The target is a polyketide cyclase from Pseudomonadota, or possibly one domain of it: MATIWWEQAVAVPAAVAWAALRRVDRAQVLFSPVLVDGCMHGDIRELVFANGLQVKERIVSVDEQKRRVAYSAQGAPFEHHSASMQVVEDTRGGCRLIWVSDFLPDTLEEAVRPLVIEGAAAFAANLEAGHSLD

The starting design is a 78-residue helical minibinder: DDDDDDDDDRLEYLLFLALMAVDKAIRKALASGKINAEEAQELQKKVRSWVREAQEDGENGSEKAIEELQDIIEELLQ

The site has two sides. On one, the target's Asn51, Gly52, Leu53 and Gln54 run from a loop into a strand, near the loop residues Ala76 and Pro77. The other is helical, with nonpolar Leu108, Ala111 and Leu115 and acidic Glu110 and Glu118. The binder's first helix touches both sides, and its second lies along target residues 51 to 54.

All structures and outcomes here come from computation, not from experiment. Each trial alters the current lead, the best design so far, and is compared with it.

## Trial 1: Position 19

Changing the binder's Leu19 to Met gives a poorer predicted binder. Leucine rests on the target's Asn51 and Leu53, whereas methionine meets Gly52 and Leu53. Elsewhere, binder Gln44 gains target Ala50, but binder Val51 loses Gly52. Both side chains are nonpolar, so leucine's branched shape probably fits better, and it stays.

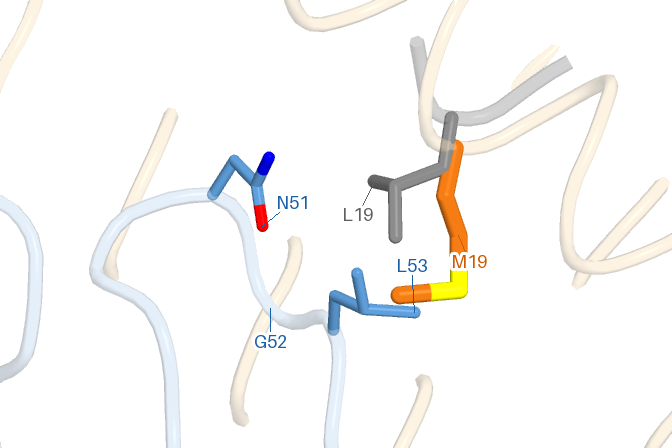
Leu19 to Met beside target Asn51, Gly52 and Leu53, with the old side chain gray, the new one orange and the target blue. Here and below, any dashes link polar atoms that lie close in one sampled model; the discussion ignores those that don't recur across predictions.

## Trial 2: Position 12

With Glu12 to Tyr, the design ranks about the same. Glutamate lies against the target's Ala76, and the ring reaches Pro77 as well. Aromatic rings often pair well with proline, but this contact brings no clear benefit, and Glu12 remains.

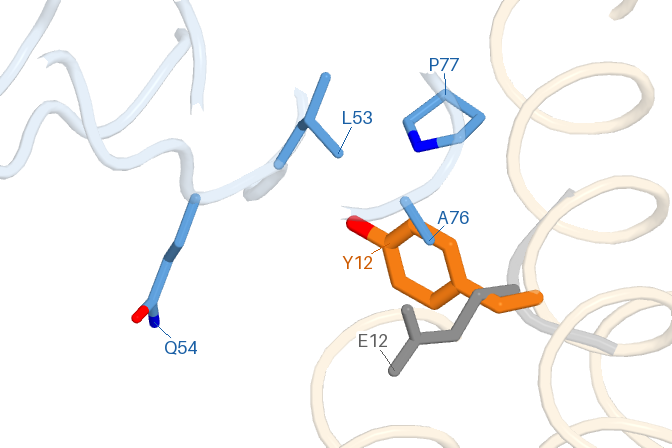
Glu12 to Tyr, with target Leu53, Gln54, Ala76 and Pro77.

## Trial 3: Position 19

Leu19 to Tyr ranks far worse. Leucine's packing against target Asn51 and Leu53 gives way to a complex that cannot be modelled with confidence. A large, rigid ring may not fit so close to the target's backbone. The current lead is unchanged.

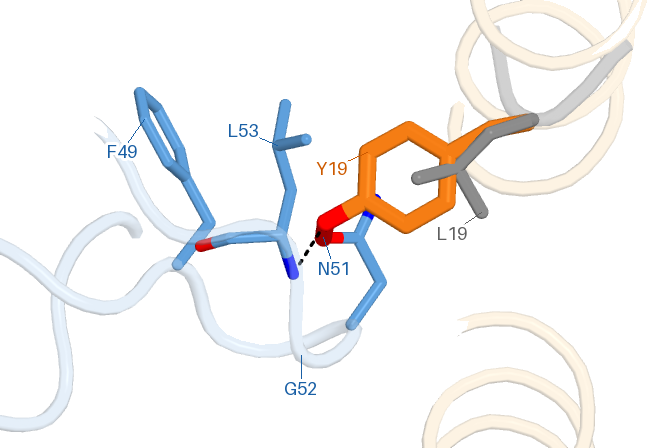
Leu19 to Tyr, with target Phe49, Asn51, Gly52 and Leu53.

## Trial 4: Position 22

Val22 to Phe makes a far better predicted binder and becomes the current lead. Valine has no consistent target contact, and phenylalanine only grazes Asn51. The gains appear along the same helix: the binder's Tyr13, Leu19 and Met20 pick up the target's Pro77, Gly52 and Leu53, respectively. The ring may therefore act indirectly, by improving how the first helix sits.

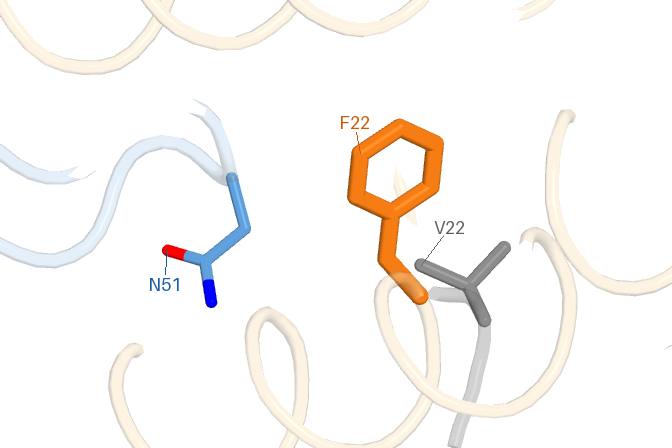
Val22 to Phe, with target Asn51.

## Trial 5: Position 19

Leu19 to Tyr, now alongside Phe22, ranks far worse and is discarded. Leucine in the current lead covers target Gly52 and Leu53, while tyrosine again yields no reliable model of the complex. The repeat strengthens the inference that space here is limited.

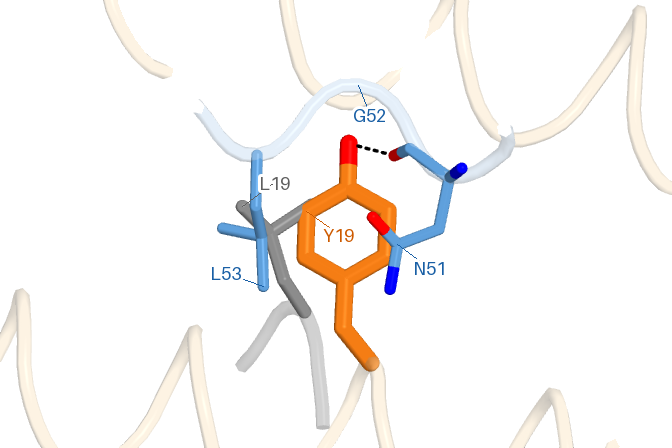
Leu19 to Tyr, with target Asn51, Gly52 and Leu53.

## Trial 6: Positions 9, 19 and 47

Together, Asp9 to Gly, Leu19 to Ile and Val47 to Phe give a far poorer predicted binder. Gly9 brushes target Ala76, where aspartate had no stable contact. Ile19 trades Gly52 for Asn51 while holding Leu53, and Phe47 retains only the Asn51 part of valine's light contact with Asn51 and Gly52. Binder Met20 loses Leu53 and Gln44 loses Ala50, although binder Asp23 is no longer near the like-charged Glu118. Lost packing may explain the drop, but no single substitution can be blamed, and none is kept.

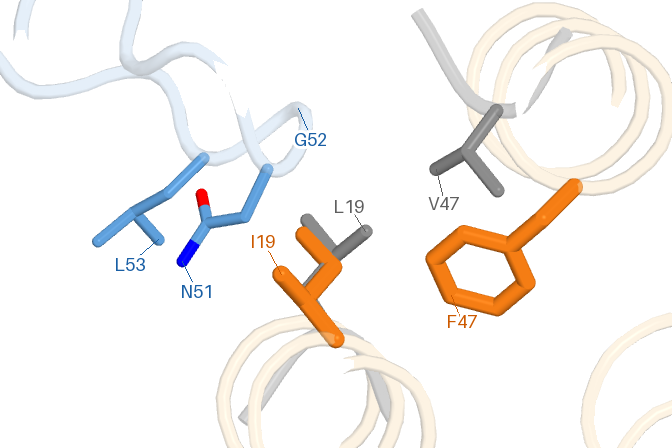
Leu19 to Ile and Val47 to Phe, with target Asn51, Gly52 and Leu53.

## Trial 7: Position 23

The design ranks better with Asp23 to Ser, which joins the current lead. Aspartate lies against target Asn51 with its negative charge close to Glu118. Serine removes that charge and hydrogen bonds to Asn51. The binder's Leu19 backbone also bonds to Asn51 and Phe22 settles against it, although binder Val51 loses Gln54. Reduced repulsion and a closer fit around the asparagine plausibly both contribute.

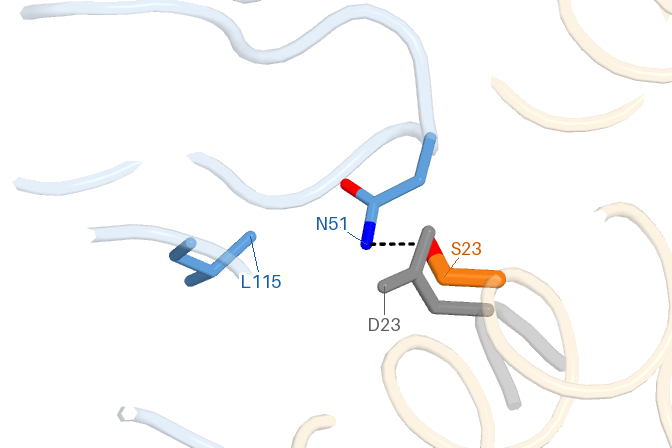
Asp23 to Ser, with target Asn51 and Leu115.

## Trial 8: Position 55

Gln55 to Lys leaves the ranking essentially unchanged. Glutamine hydrogen bonds to target Gln54, which lysine hardly reaches, and a salt bridge between binder Lys24 and target Glu110 also disappears. Neither interaction seems decisive, perhaps because water competes for such polar groups. Gln55 stays.

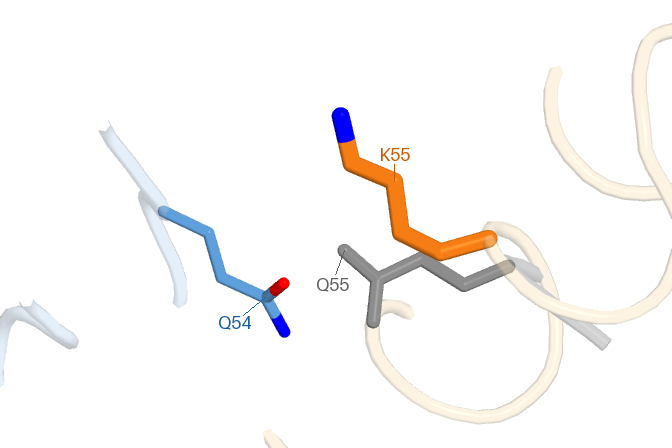
Gln55 to Lys, with target Gln54.

## Trial 9: Position 27

A poorer predicted binder results from Arg27 to Phe. Arginine lies on target Pro114 and forms a salt bridge with Glu118, while phenylalanine makes no lasting contact. This acidic part of the site appears to suit a long, positively charged side chain, and the current lead keeps arginine.

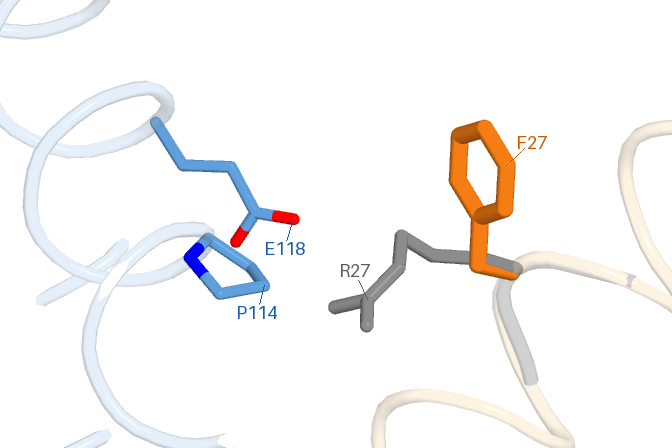
Arg27 to Phe, with target Pro114 and Glu118.

## Trial 10: Position 51

Replacing the binder's Val51 with His ranks worse. Valine sits on target Gly52, whereas histidine lies against Gln54, and the bridge from binder Lys24 to target Glu110 is lost. That bridge also vanishes in trial 8 without clear cost, so the likelier cause is a larger, more polar group fitting poorly over the glycine. Valine is retained.

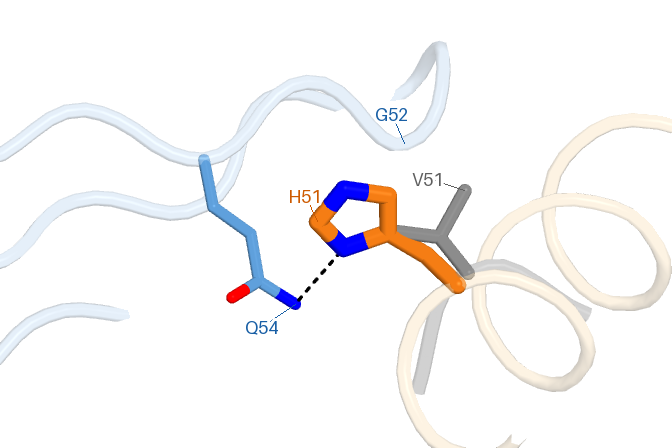
Binder Val51 to His, with target Gly52 and Gln54.

## Trial 11: Position 70

Gln70 to Arg is neither a better nor a poorer predicted binder. The position lies in the third helix, and neither residue engages the target, so the added charge has no partner there. The substitution is not adopted.

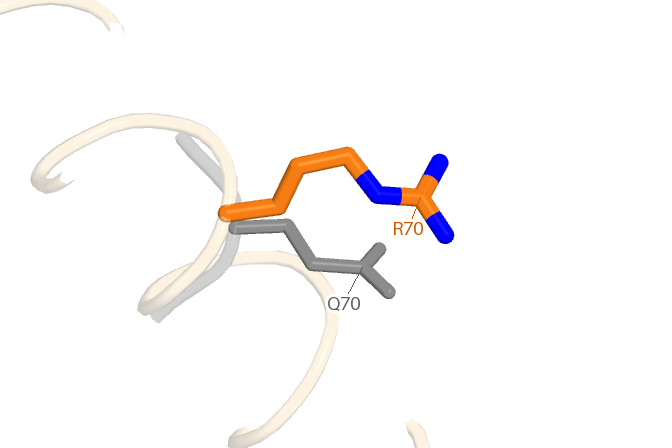
Gln70 to Arg, with no target residue near enough to draw.

## Trial 12: Position 19

With Leu19 to Asn, the design ranks far worse. Leucine now covers target Asn51, Gly52 and Leu53 and bonds to Asn51 through its backbone; with asparagine, the binder's placement becomes uncertain. Asparagine is close to leucine in size but polar, suggesting that this position needs nonpolar character as well as the proper shape. Leu19 remains.

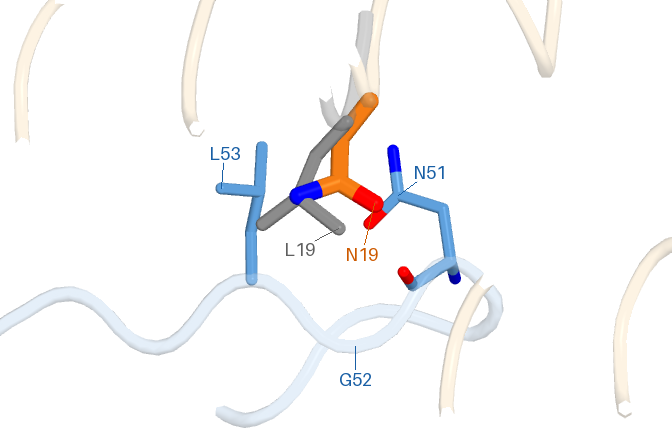
Leu19 to Asn, with target Asn51, Gly52 and Leu53.

## Trial 13: Positions 13, 16 and 52

Combining Tyr13 to Phe, Phe16 to Arg and Arg52 to Met produces a far poorer predicted binder, and all are dropped. In the current lead, Tyr13 rests on target Pro77 and Leu108, Phe16 sits among Leu53, Pro77, Leu108 and Ala111, and Arg52 skims Gln54. The variant has no dependable bound model. Placing a charge in the nonpolar patch around position 16 is a plausible cause, but the trial does not isolate it.

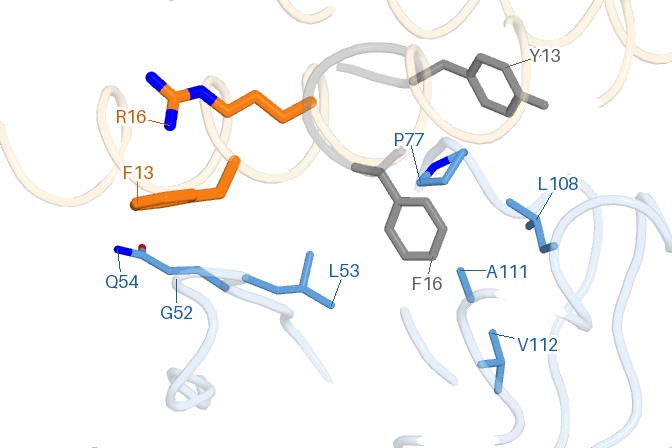
Phe16 to Arg and Tyr13 to Phe, with target residues including Leu53, Pro77, Leu108 and Ala111.

## Trial 14: Position 52

Arg52 to Tyr ranks about level with the current lead. Arginine's faint contact with target Gln54 becomes similarly faint contact with Asp37, Val48 and Gln54. Coming near more residues seems to add little without close packing, and arginine stays.

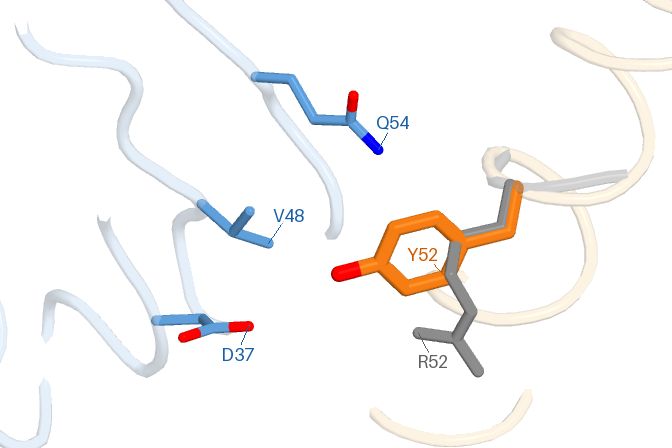
Arg52 to Tyr, with target Asp37, Val48 and Gln54.

## Trial 15: Positions 13, 17 and 27

Tyr13 to Thr, Leu17 to Phe and Arg27 to Lys together make a better predicted binder, and all enter the current lead. The smaller Thr13 keeps target Pro77 but releases Leu108, which Phe17 now packs against where leucine only brushed it. Lys27 gives up Pro114 yet preserves the salt bridge with Glu118. Binder Asp9 also gains Ala76, and binder Val51 regains Gln54. A ring at 17 may cover Leu108 better than one at 13, but the credit belongs to the set.

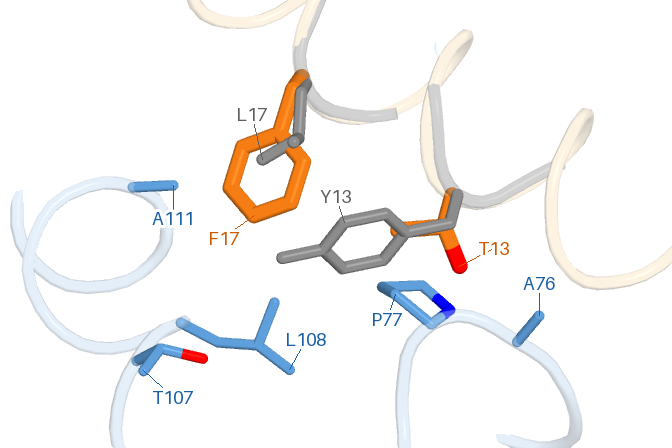
Tyr13 to Thr and Leu17 to Phe, with target Ala76, Pro77, Thr107, Leu108 and Ala111.

## Trial 16: Position 26

The ranking hardly moves with Ile26 to Val. Neither side chain has a persistent target contact, and the binder appears to tolerate losing one carbon here. Ile26 is kept.

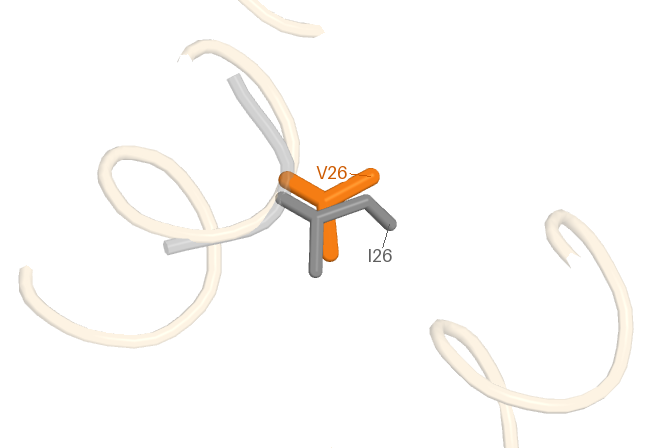
Ile26 to Val, with no target residue within drawing range.

## Trial 17: Position 55

Gln55 to Lys, made in the newer current lead, ranks about the same. Lysine lies against target Gln54 in place of glutamine's hydrogen bond. As in trial 8, that bond looks dispensable, though nothing is gained by replacing it, so glutamine stays.

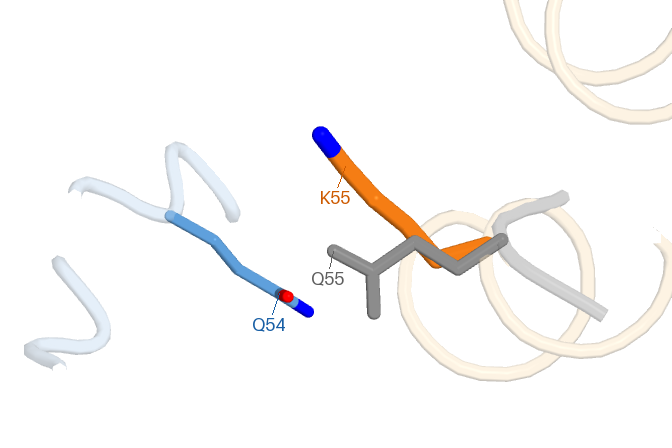
Gln55 to Lys, with target Gln54.

## Trial 18: Position 44

Gln44 to Glu gives a comparable predicted binder and is not carried forward. Both residues rest on target Ala50. Their shapes are nearly identical, so the contact probably depends little on charge.

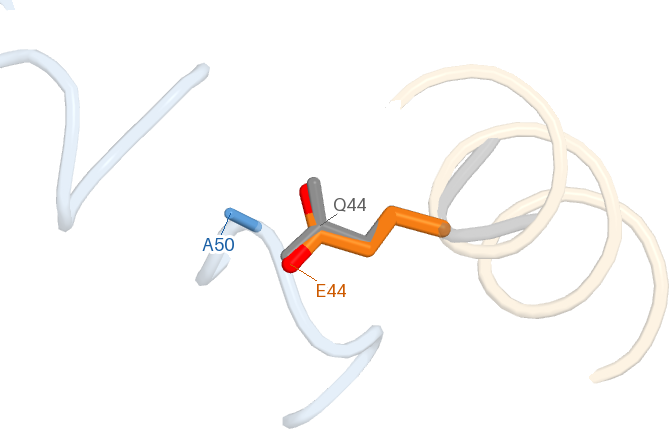
Gln44 to Glu, with target Ala50.

## The design and its target

The best design overall comes from trial 15. It carries Tyr13 to Thr, Leu17 to Phe, Val22 to Phe, Asp23 to Ser and Arg27 to Lys, ranks far better than the start, and has a confidently predicted interface.

Its sequence is: DDDDDDDDDRLETLLFFALMAFSKAIKKALASGKINAEEAQELQKKVRSWVREAQEDGENGSEKAIEELQDIIEELLQ

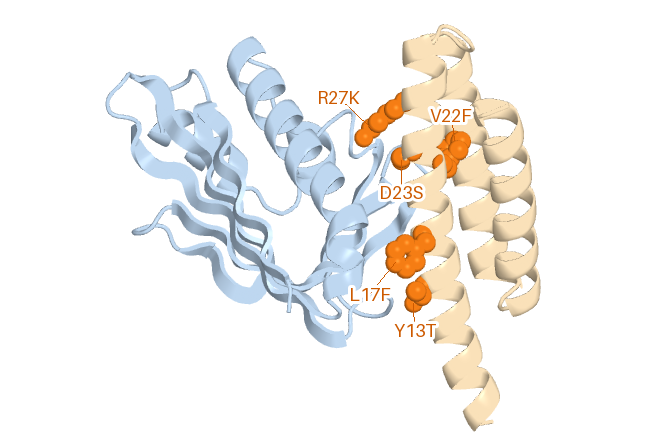
The final complex, with the target pale blue, the binder pale orange and side chains that differ from the start as orange spheres.

The predictions favor a nonpolar face on the binder's first helix. Leu19 covers target Asn51, Gly52 and Leu53, and outranks Met, Tyr and Asn. Phe16, Phe17 and Met20 between them cover target Leu53, Pro77, Leu108, Ala111 and Leu115, although their individual contributions are untested. Phenylalanine at 22 gives the largest predicted gain, apparently in part through its neighbors.

Around this face, the predictions favor small, neutral serine at 23 to hydrogen bond with target Asn51, a positive side chain at 27 to pair with Glu118, and compact valine at 51. Binder positions 12, 26, 44, 52, 55 and 70 are indifferent to the substitutions tried. The things to avoid are bulk or polarity at 19, an acid at 23, a nonpolar ring in place of the charge at 27, histidine at 51 and, more tentatively, a charge at 16.